Reading a Binder for a Tm-1-like ATP-binding Domain Protein, One Variant at a Time

The target is a Tm-1-like ATP-binding domain-containing protein from Bacillota, and the chain used here may be only one domain of it: MKTVAIAGPFDTKGTEYLYAKELIESLELNAYTIHTGVSKSTFKPDISNEEVVKAAGRSMKVLAQEKNLELTTEVLSKGMENLIPKLYEEGKFNGIIFSSILLAVV
The binder is an 80-residue miniprotein, and it starts out as: MKRYRIFTEDKGFVEVTEEELKKRSIPELESPAFIWLGKKNYVVYKDDGKWKARVAGKDEPILEGDSPYEILKMLLKEFQ

The predicted pose of the binder on its target:
């Protein structure tokens, strides 16, 4: 049975991503959830945002104390850049859905 | 100057300018924009009040729907 990863902000869009997860599962597919939001997920993800930032060599606890949303978002993006190929090579998913590819930067 | 982060199959996330984004024919999206399933990449976007999907690198939409979930369902059925 194939696995589809879902990566996105489960803090602000948790309802939307949970619906997508259930849709995937309703089609006899496995869902693999990766939280890339800056705040706490509204449901338990398979990969937490702490794990994502760790893949970029940073700590979510430290980033949260600095309260720099632009930096935190950049670290999350870099973490996903490092983590996605690793998870794919480990066989964790066969397809992936990204929540957002648009990032406005100063 | 606005810069945009886009996902590429071979290099992951890269930063591009608005000008480069337009040349790549990558739409500006507010919800799931890249869907990779097997060997195919899809871009999901909203245009003219409708949700659409196109194959990455192509301009013409292959799917239309009233929500991004309708588009996702169609793509996932082909992936099963």
């Amino acid at each position: 049975m194939k696995t589809v990863a879902i990566a996105g902000p489960f803090d602000t869009k948790g309802t939307e991503y949970l619906y997508a997860k259930e849709l995937i599962e309703s089609l006899e597919l496995n869902a693999y959830t990766i939280h890339t939001g800056v705040s706490k997920s509204t449901f338990k993800p398979d990969i937490s945002n702490e794990e994502v930032v760790k893949a970029a060599g940073r700590s979510m606890k430290v980033l949260a104390q600095e309260k720099n949303l632009e930096l935190t978002t950049e670290v999350l993006s870099k973490g996903m850049e490092n983590l996605i190929p690793k998870l794919y090579e480990e066989g964790k998913f066969n397809g992936i859905i990204f929540s957002s590819i648009l990032l406005a930067v100063v | 100057m606005k810069r945009y982060r886009i996902f590429t199959e071979d290099k992951g996330f890269v930063e591009v300018t608005e000008e480069e984004l337009k040349k790549r024919s990558i739409p500006e999206l507010e919800s799931p924009a890249f869907i990779w399933l097997g060997k195919k990449n899809y871009v999901v976007y909203k245009d003219d009040g409708k949700w659409k999907a196109r194959v990455a690198g192509k301009d013409e939409p292959i799917l239309e729907g009233d929500s991004p979930y309708e588009i996702l369902k169609m793509l996932l059925k082909e992936f099963q």

The site on the target is mostly greasy. One helix offers Y17, Y19, A20, L23, I24 and L27, with E16 at its edge. A second helix offers M80, E81, I84, P85 and Y88. Between them runs a strand, G95 to S99, with V4 on a neighboring strand and K2, L29, F93, N94 and V105 in nearby loops. The starting binder lays its third strand along the target's strand, pairing backbone to backbone at I96 and F98, and sets its helix against the first target helix.

Every structure, contact and change in binding described here is a computed estimate, not a laboratory measurement. Each variant is made from the running best, which at first is the starting design.

Categorise S to I at position 31 with L to M at position 76: affinity-enhancing, affinity-reducing, or affinity-neutral. S31 sits in a loop with no steady contact to the target. L76, on the binder's helix, packs against the target's V4, I24, L27 and L29.

Prediction: Affinity-neutral, so the running best stays as it is. I31 now rests on the target's E16 and Y17, and M76 keeps all of L76's contacts while adding I97. Methionine is greasy and close to leucine in size, which probably explains why it is accepted. The contacts don't explain why the additions bring no gain.

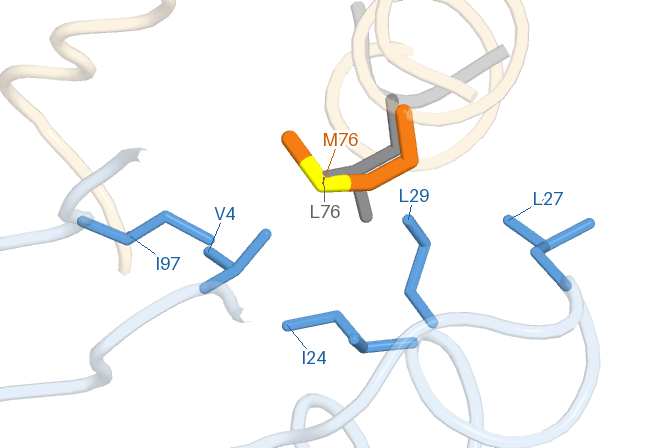
L to M at position 76, with the old side chain in gray, the new one in orange and the target's V4, I24, L27, L29 and I97 in blue. Dashes in these pictures mark polar contacts in a single prediction; the discussion ignores those that don't recur across predictions.

True or false: relative to the running best, L to F at position 29 with Q to R at position 80 would favor binding to the target. L29 is a loop residue without a steady target contact. Q80, at the binder's tail end, uses its side chain to hydrogen-bond the backbone of the target's L27, and packs on that residue too.

Prediction: False; binding would be unaffected, and neither change is kept. F29 only grazes the target's I101. R80 keeps the hydrogen bond to L27's backbone, touches L29 and forms a salt bridge with E28, as opposite charges readily do. Why that bridge adds nothing is not clear from the contacts.

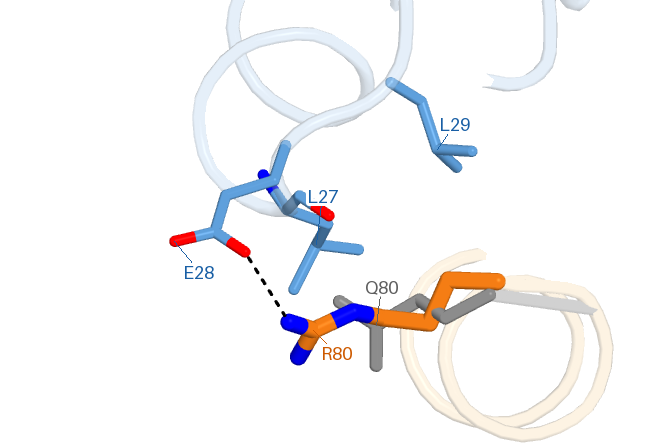
Q to R at position 80, shown with the target's L27, E28 and L29.

How does the variant with F to I at position 34 and L to Y at position 76 stack up against the running best on binding? F34, on the third strand, pairs backbone to backbone with the target's F98 and packs on it. L76 packs on V4, I24, L27 and L29.

Prediction: Far behind it, so the running best stands. The model finds no dependable placement for this variant, so there are no new contacts to read. One possible reason is that tyrosine brings a larger, more polar side chain to a greasy patch that suits leucine, but the two changes came together and neither can be blamed outright.

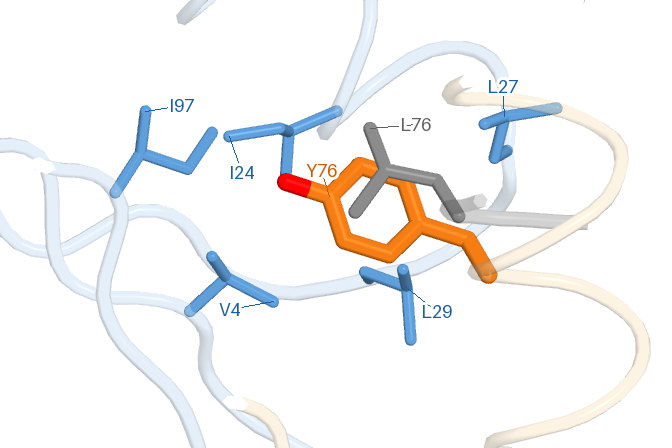
L to Y at position 76, shown with the target's V4, I24, L27, L29 and I97.

Describe the binding consequence of F to Y at position 7 with K to G at position 40. F7, on the first strand, packs on the target's F98. K40, on the fourth strand, has no steady target contact.

Prediction: None. The running best is unchanged. Y7 gives up F98 and just brushes S100, G40 still touches nothing steadily, and the binder's W36 loses the target's F93. Tyrosine keeps the aromatic ring and much the same size, which may be why the swap is tolerated.

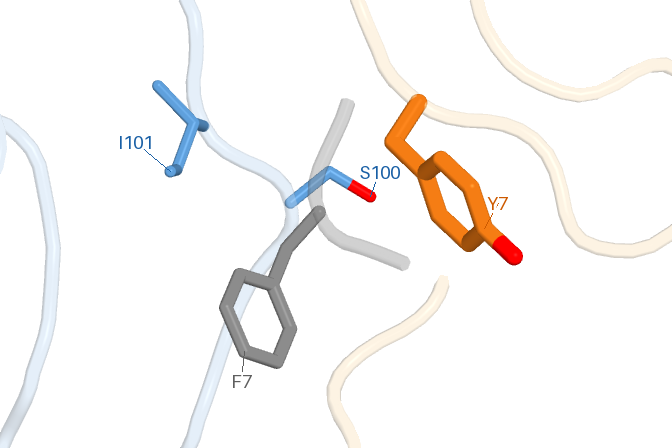
F to Y at position 7, with the old binder laid onto the new pose, near the target's S100 and I101.

After F to I at position 34 and L to F at position 37, how well does this binder bind? F34 pairs with the target's F98 and packs on it. L37, also on the third strand, packs on V4.

Prediction: Probably about as well as before, and the running best stays put. I34 keeps the backbone pairing and packs on both F98 and L102. F37 holds V4 and adds G95. Elsewhere, the binder's F7 gains I84 and its L76 gains L23. Both new side chains are still greasy, which probably suits these surroundings. With I34 tolerated here, suspicion for the earlier loss leans toward Y76, though that is not proof.

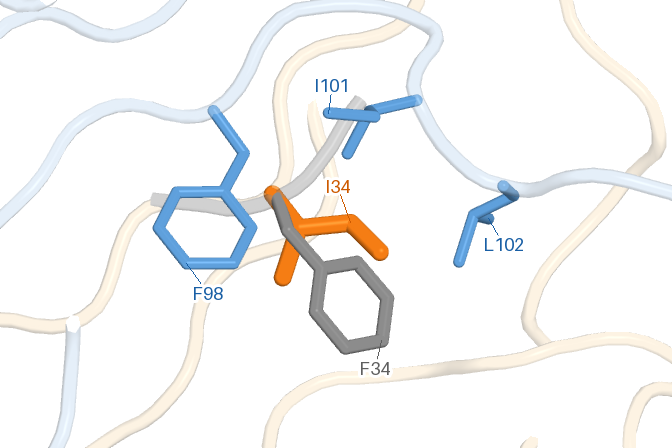
F to I at position 34, shown with the target's F98, I101 and L102.

Categorise R to K at position 3 with W to L at position 36: affinity-enhancing, affinity-reducing, or affinity-neutral. R3, on the first strand, pairs backbone to backbone with the target's V105 and packs on it. W36, on the third, pairs with I96 and spreads over Y88, F93, N94, G95 and I96.

Prediction: Affinity-neutral; neither change is adopted. K3 has no steady contact left. L36 keeps the backbone pairing but packs only on I96, as a smaller side chain might. The binder's P32 gains S100, while Y69 stops packing on E16 and Q80 on L27. The contacts lost outnumber those gained, so they don't explain the level result.

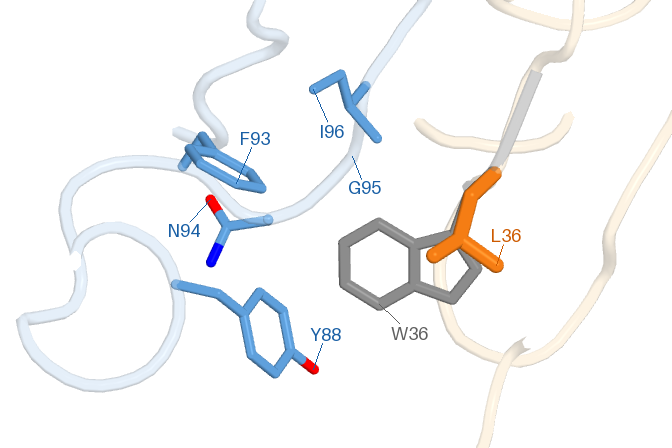
W to L at position 36, shown with the target's Y88, F93, N94, G95 and I96.

True or false: relative to the running best, F to H at position 13 with G to A at position 38 would favor binding to the target. F13, on the second strand, packs on the target's E81 and F98. G38, in a loop, grazes N94.

Prediction: False; binding would be unaffected, and the running best remains. The pose shifts. H13 loses F98 but still packs on E81 and hydrogen-bonds to its backbone, so a polar contact may be making up for a greasy one. A38 has no steady contact. The binder's L37 gains G95, W36 loses F93, and Y69 stops packing on E16.

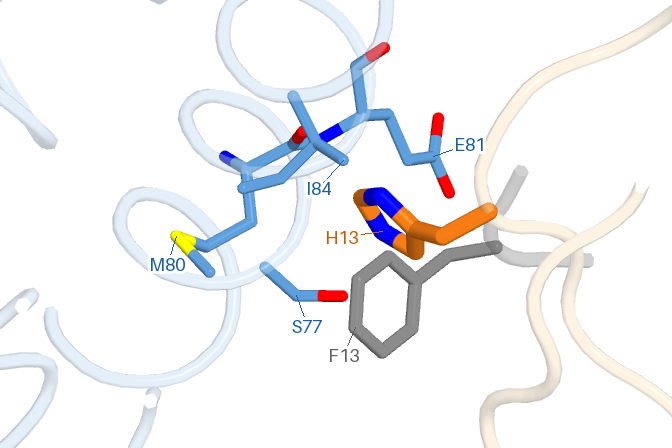
F to H at position 13, with the old binder laid onto the new pose, near the target's S77, M80, E81 and I84.

How does the variant with W to L at position 36 and Y to K at position 69 stack up against the running best on binding? W36 has the broad contacts described above. Y69, on the helix, hydrogen-bonds through its side chain to the backbone of the target's E16 and packs on E16 and Y19.

Prediction: Behind it, so nothing is carried forward. No trustworthy placement emerges, and the new contacts can't be read. L36 is tolerated alongside K3, so K69 is the likelier source of the loss; lysine has no aromatic ring to lay against Y19. That remains an inference.

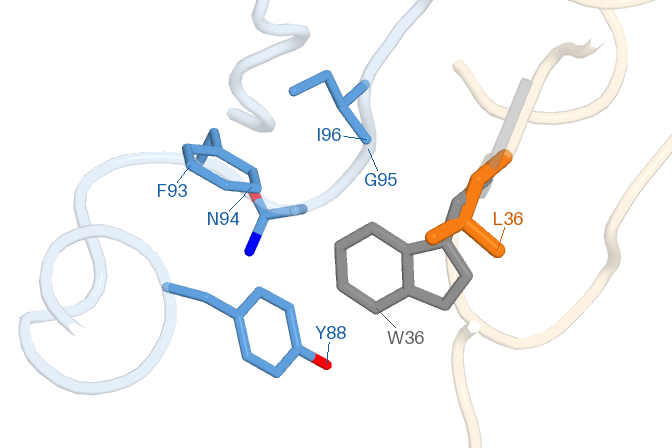
W to L at position 36 in the variant that also changes position 69, shown with the target's Y88, F93, N94, G95 and I96.

Describe the binding consequence of L to V at position 37 with F to A at position 79. L37 packs on the target's V4. F79, in the tail loop, hydrogen-bonds to K2 through its backbone and packs on K2, V4, L29 and N94.

Prediction: Decline. The running best holds. Again the model gives no reliable placement. Alanine is far smaller than phenylalanine and would cover much less greasy surface, which may matter more than the mild trim from leucine to valine, but the pair is not separated.

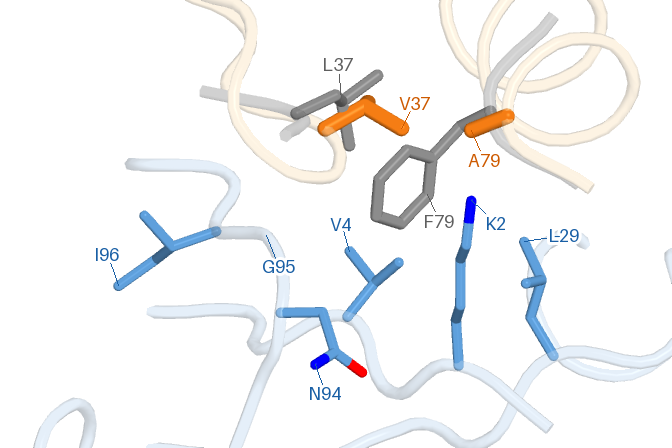
L to V at position 37 and F to A at position 79, with the variant laid onto the earlier design's pose, near the target's K2, V4, L29, N94, G95 and I96.

After L to F at position 29 and F to M at position 34, how well does this binder bind? L29 has no steady contact, and F34 pairs with the target's F98 and packs on it.

Prediction: Probably about as well as before, so the running best doesn't move. F29 merely skims S100. M34 keeps the backbone pairing but no longer packs on F98, and the binder's W36 loses G95. Methionine, like the isoleucine tried earlier, is uncharged and greasy, which probably helps it pass here.

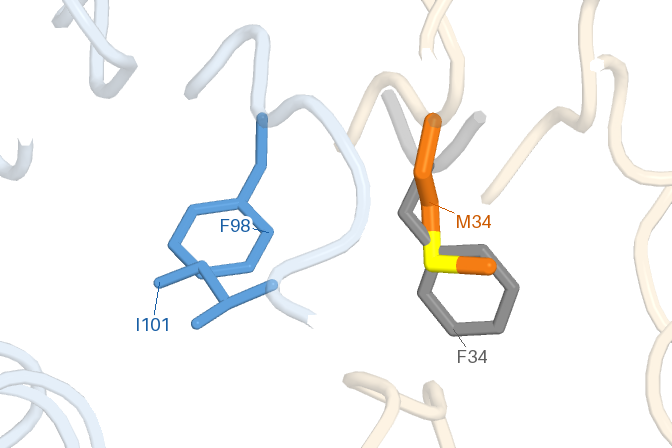
F to M at position 34, shown with the target's F98 and I101.

Categorise F to N at position 13 with G to S at position 38: affinity-enhancing, affinity-reducing, or affinity-neutral. F13 packs on the target's E81 and F98, and G38 grazes N94.

Prediction: Affinity-neutral, with no update to the running best. N13 stays on E81 but leaves F98, and S38 touches nothing steadily. The binder's P32 gains a backbone pairing with S100 and L37 gains G95, while W36 loses F93 and L76 loses V4. Asparagine is polar, as histidine is, and both keep E81, so an aromatic, greasy side chain doesn't look essential at this position in the starting design.

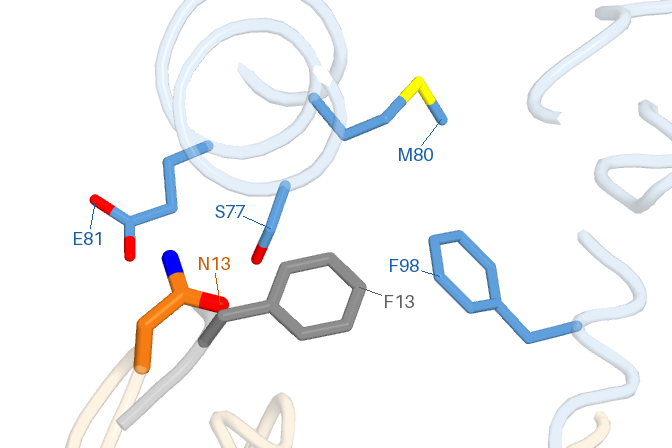
F to N at position 13, shown with the target's S77, M80, E81 and F98.

True or false: relative to the running best, E to D at position 28 with A to L at position 33 would favor binding to the target. E28 is a loop residue with no steady target contact. A33, on the third strand, lightly touches F98 and S99.

Prediction: True, and by a large margin. Both changes are carried forward. D28 hydrogen-bonds through its backbone to the target's K13, and L33 packs on S99. The pose shifts: the binder's L29 now packs on E16 and Y17, and W36 gains F98 but gives up Y88 and F93, while F13 loses F98. Leucine offers more greasy surface than alanine, which may contribute, but the two changes are not told apart.

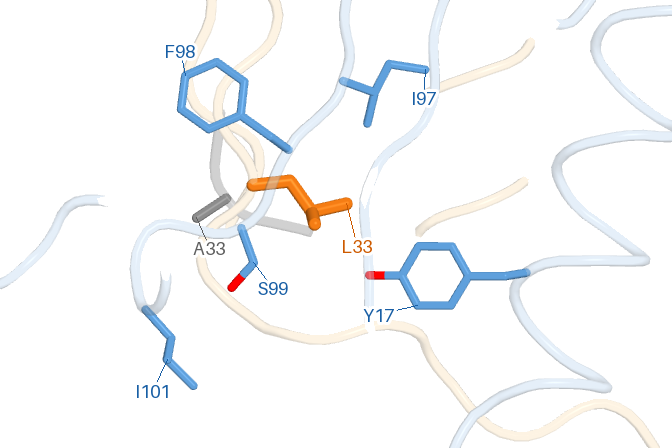
A to L at position 33, shown with the target's Y17, I97, F98, S99 and I101.

How does the variant with L to R at position 29 and F to Q at position 79 stack up against the running best on binding? L29 now packs on the target's E16 and Y17. F79 hydrogen-bonds to K2 through its backbone and packs on K2, V4, N94 and G95.

Prediction: Far behind it, and the running best stays. Neither R29 nor Q79 holds a steady contact. The pose shifts, with the binder's Y69 hydrogen-bonding to E16's backbone, L72 reaching L23, and L76 trading V4 for I24. Glutamine is polar and lacks the aromatic ring, a plausible cost at position 79, where alanine also came with a loss. R29 may share the blame.

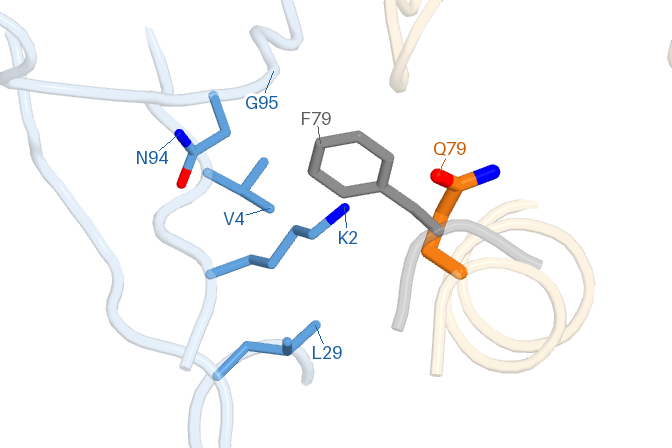
F to Q at position 79, shown with the target's K2, V4, L29, N94 and G95.

Describe the binding consequence of P to S at position 32 with F to D at position 34. P32, in a loop, pairs backbone to backbone with the target's S100 and packs on it. F34 pairs with F98 and packs on F98 and S100.

Prediction: Decline. Neither change is kept. S32 retains the pairing and adds another hydrogen bond to S100. D34 keeps its pairing and still packs on F98, but leaves S100. The pose shifts, the binder's G38 pairs with N94, and L76 gains I24. A negative charge against greasy F98 is the likelier problem, since uncharged isoleucine and methionine are both tolerated at position 34.

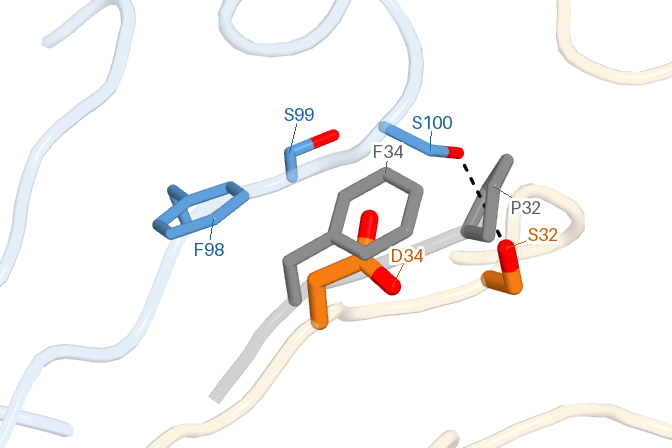
P to S at position 32 and F to D at position 34, shown with the target's F98, S99 and S100.

After Y to S at position 69 and L to K at position 76, how well does this binder bind? Y69 packs on the target's Y19, and L76 on V4, L27 and L29.

Prediction: Probably much less well than before, so the running best is untouched. No dependable placement comes out. Lysine would bring a charge to a greasy patch, and serine is much smaller than tyrosine. Either could hurt, and nothing here separates them.

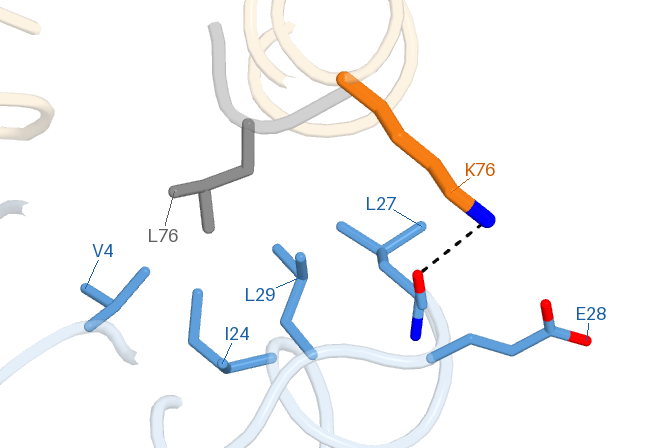
L to K at position 76, shown with the target's V4, I24, L27, E28 and L29.

Categorise L to F at position 29 with P to W at position 32: affinity-enhancing, affinity-reducing, or affinity-neutral. L29 packs on the target's E16 and Y17, and P32 pairs with S100 and packs on it.

Prediction: Affinity-reducing, strongly so. The running best is kept. F29 loses its contacts, and W32 loses the pairing with S100 and only skims S99. The pose shifts; the binder's W36 gains Y88, N94 and G95 but drops F98, and F79 drops G95. Tryptophan is much bulkier than proline and may simply not fit. F29 is tolerated twice in the starting design, which points toward W32, though the background has since changed.

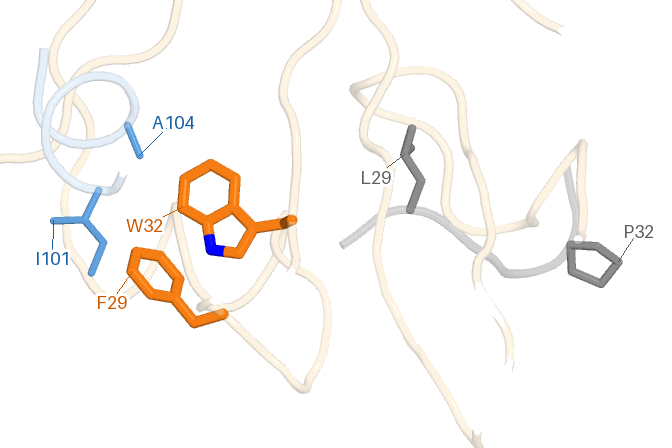
L to F at position 29 and P to W at position 32, with the old binder laid onto the new pose, near the target's I101 and A104.

True or false: relative to the running best, K to T at position 23 with P to A at position 32 would favor binding to the target. K23, in a loop, barely reaches the target's Y19. P32 pairs with S100 and packs on it.

Prediction: True, by a clear margin, and both changes are carried forward. A32 keeps the pairing and adds a second backbone hydrogen bond to S100, while T23 has no steady contact. The pose shifts: the binder's R5 hydrogen-bonds to S77 and packs on E81, and F7 gains P85, though L29 loses E16 and Y17 and L33 loses S99. Alanine is small, so it may sit close to S100 where tryptophan could not. What T23 contributes is unknown.

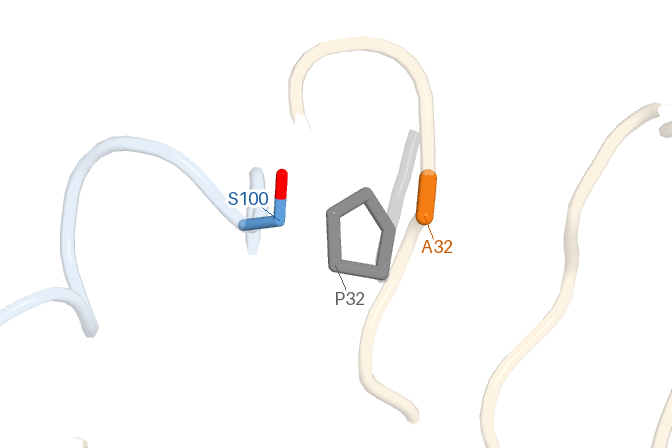
P to A at position 32, shown with the target's S100.

The overall best is therefore the starting design with T23, D28, A32 and L33, predicted to bind far better than the start: MKRYRIFTEDKGFVEVTEEELKTRSIPDLESALFIWLGKKNYVVYKDDGKWKARVAGKDEPILEGDSPYEILKMLLKEFQ

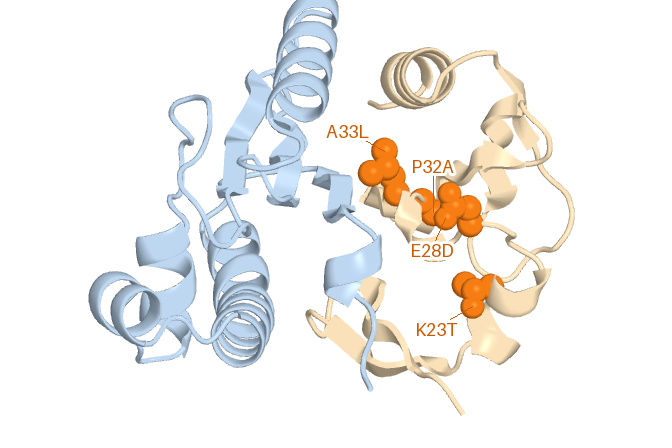
The whole final complex, with the target in pale blue, the binder in pale orange and the side chains that differ from the start as orange spheres.

What does this target want from a binder? The predictions favor a strand laid along the target's own, with binder positions 32, 34 and 36 pairing with S100, F98 and I96. Position 32 seems to want something small; the variant with tryptophan there falls far behind. Position 34 accepts phenylalanine, isoleucine or methionine, while aspartate comes with a loss. Position 36 carries a broad tryptophan contact, though leucine is tolerated once. Leucine at position 33 arrives with the largest gain, shared with D28.

On the helix, L72, K73, L76 and K77 cover the target's greasy L23 to L29 stretch. Position 76 favors leucine or methionine, and both pairs that put tyrosine or lysine there fall far behind. Y69 looks worth keeping for E16 and Y19, and F79 for K2, V4 and N94, since every variant that replaces either is predicted to lose ground, always with a second change present.

On the first strand, R5 suits the acidic E81, and F7 suits the greasy and aromatic group around I84, P85, Y88, F93 and F98. Position 13 is more forgiving, at least in the starting design. What the predictions advise against is charge or bulk where the fit is greasy and close, and small or polar stand-ins for the aromatic residues at positions 69 and 79.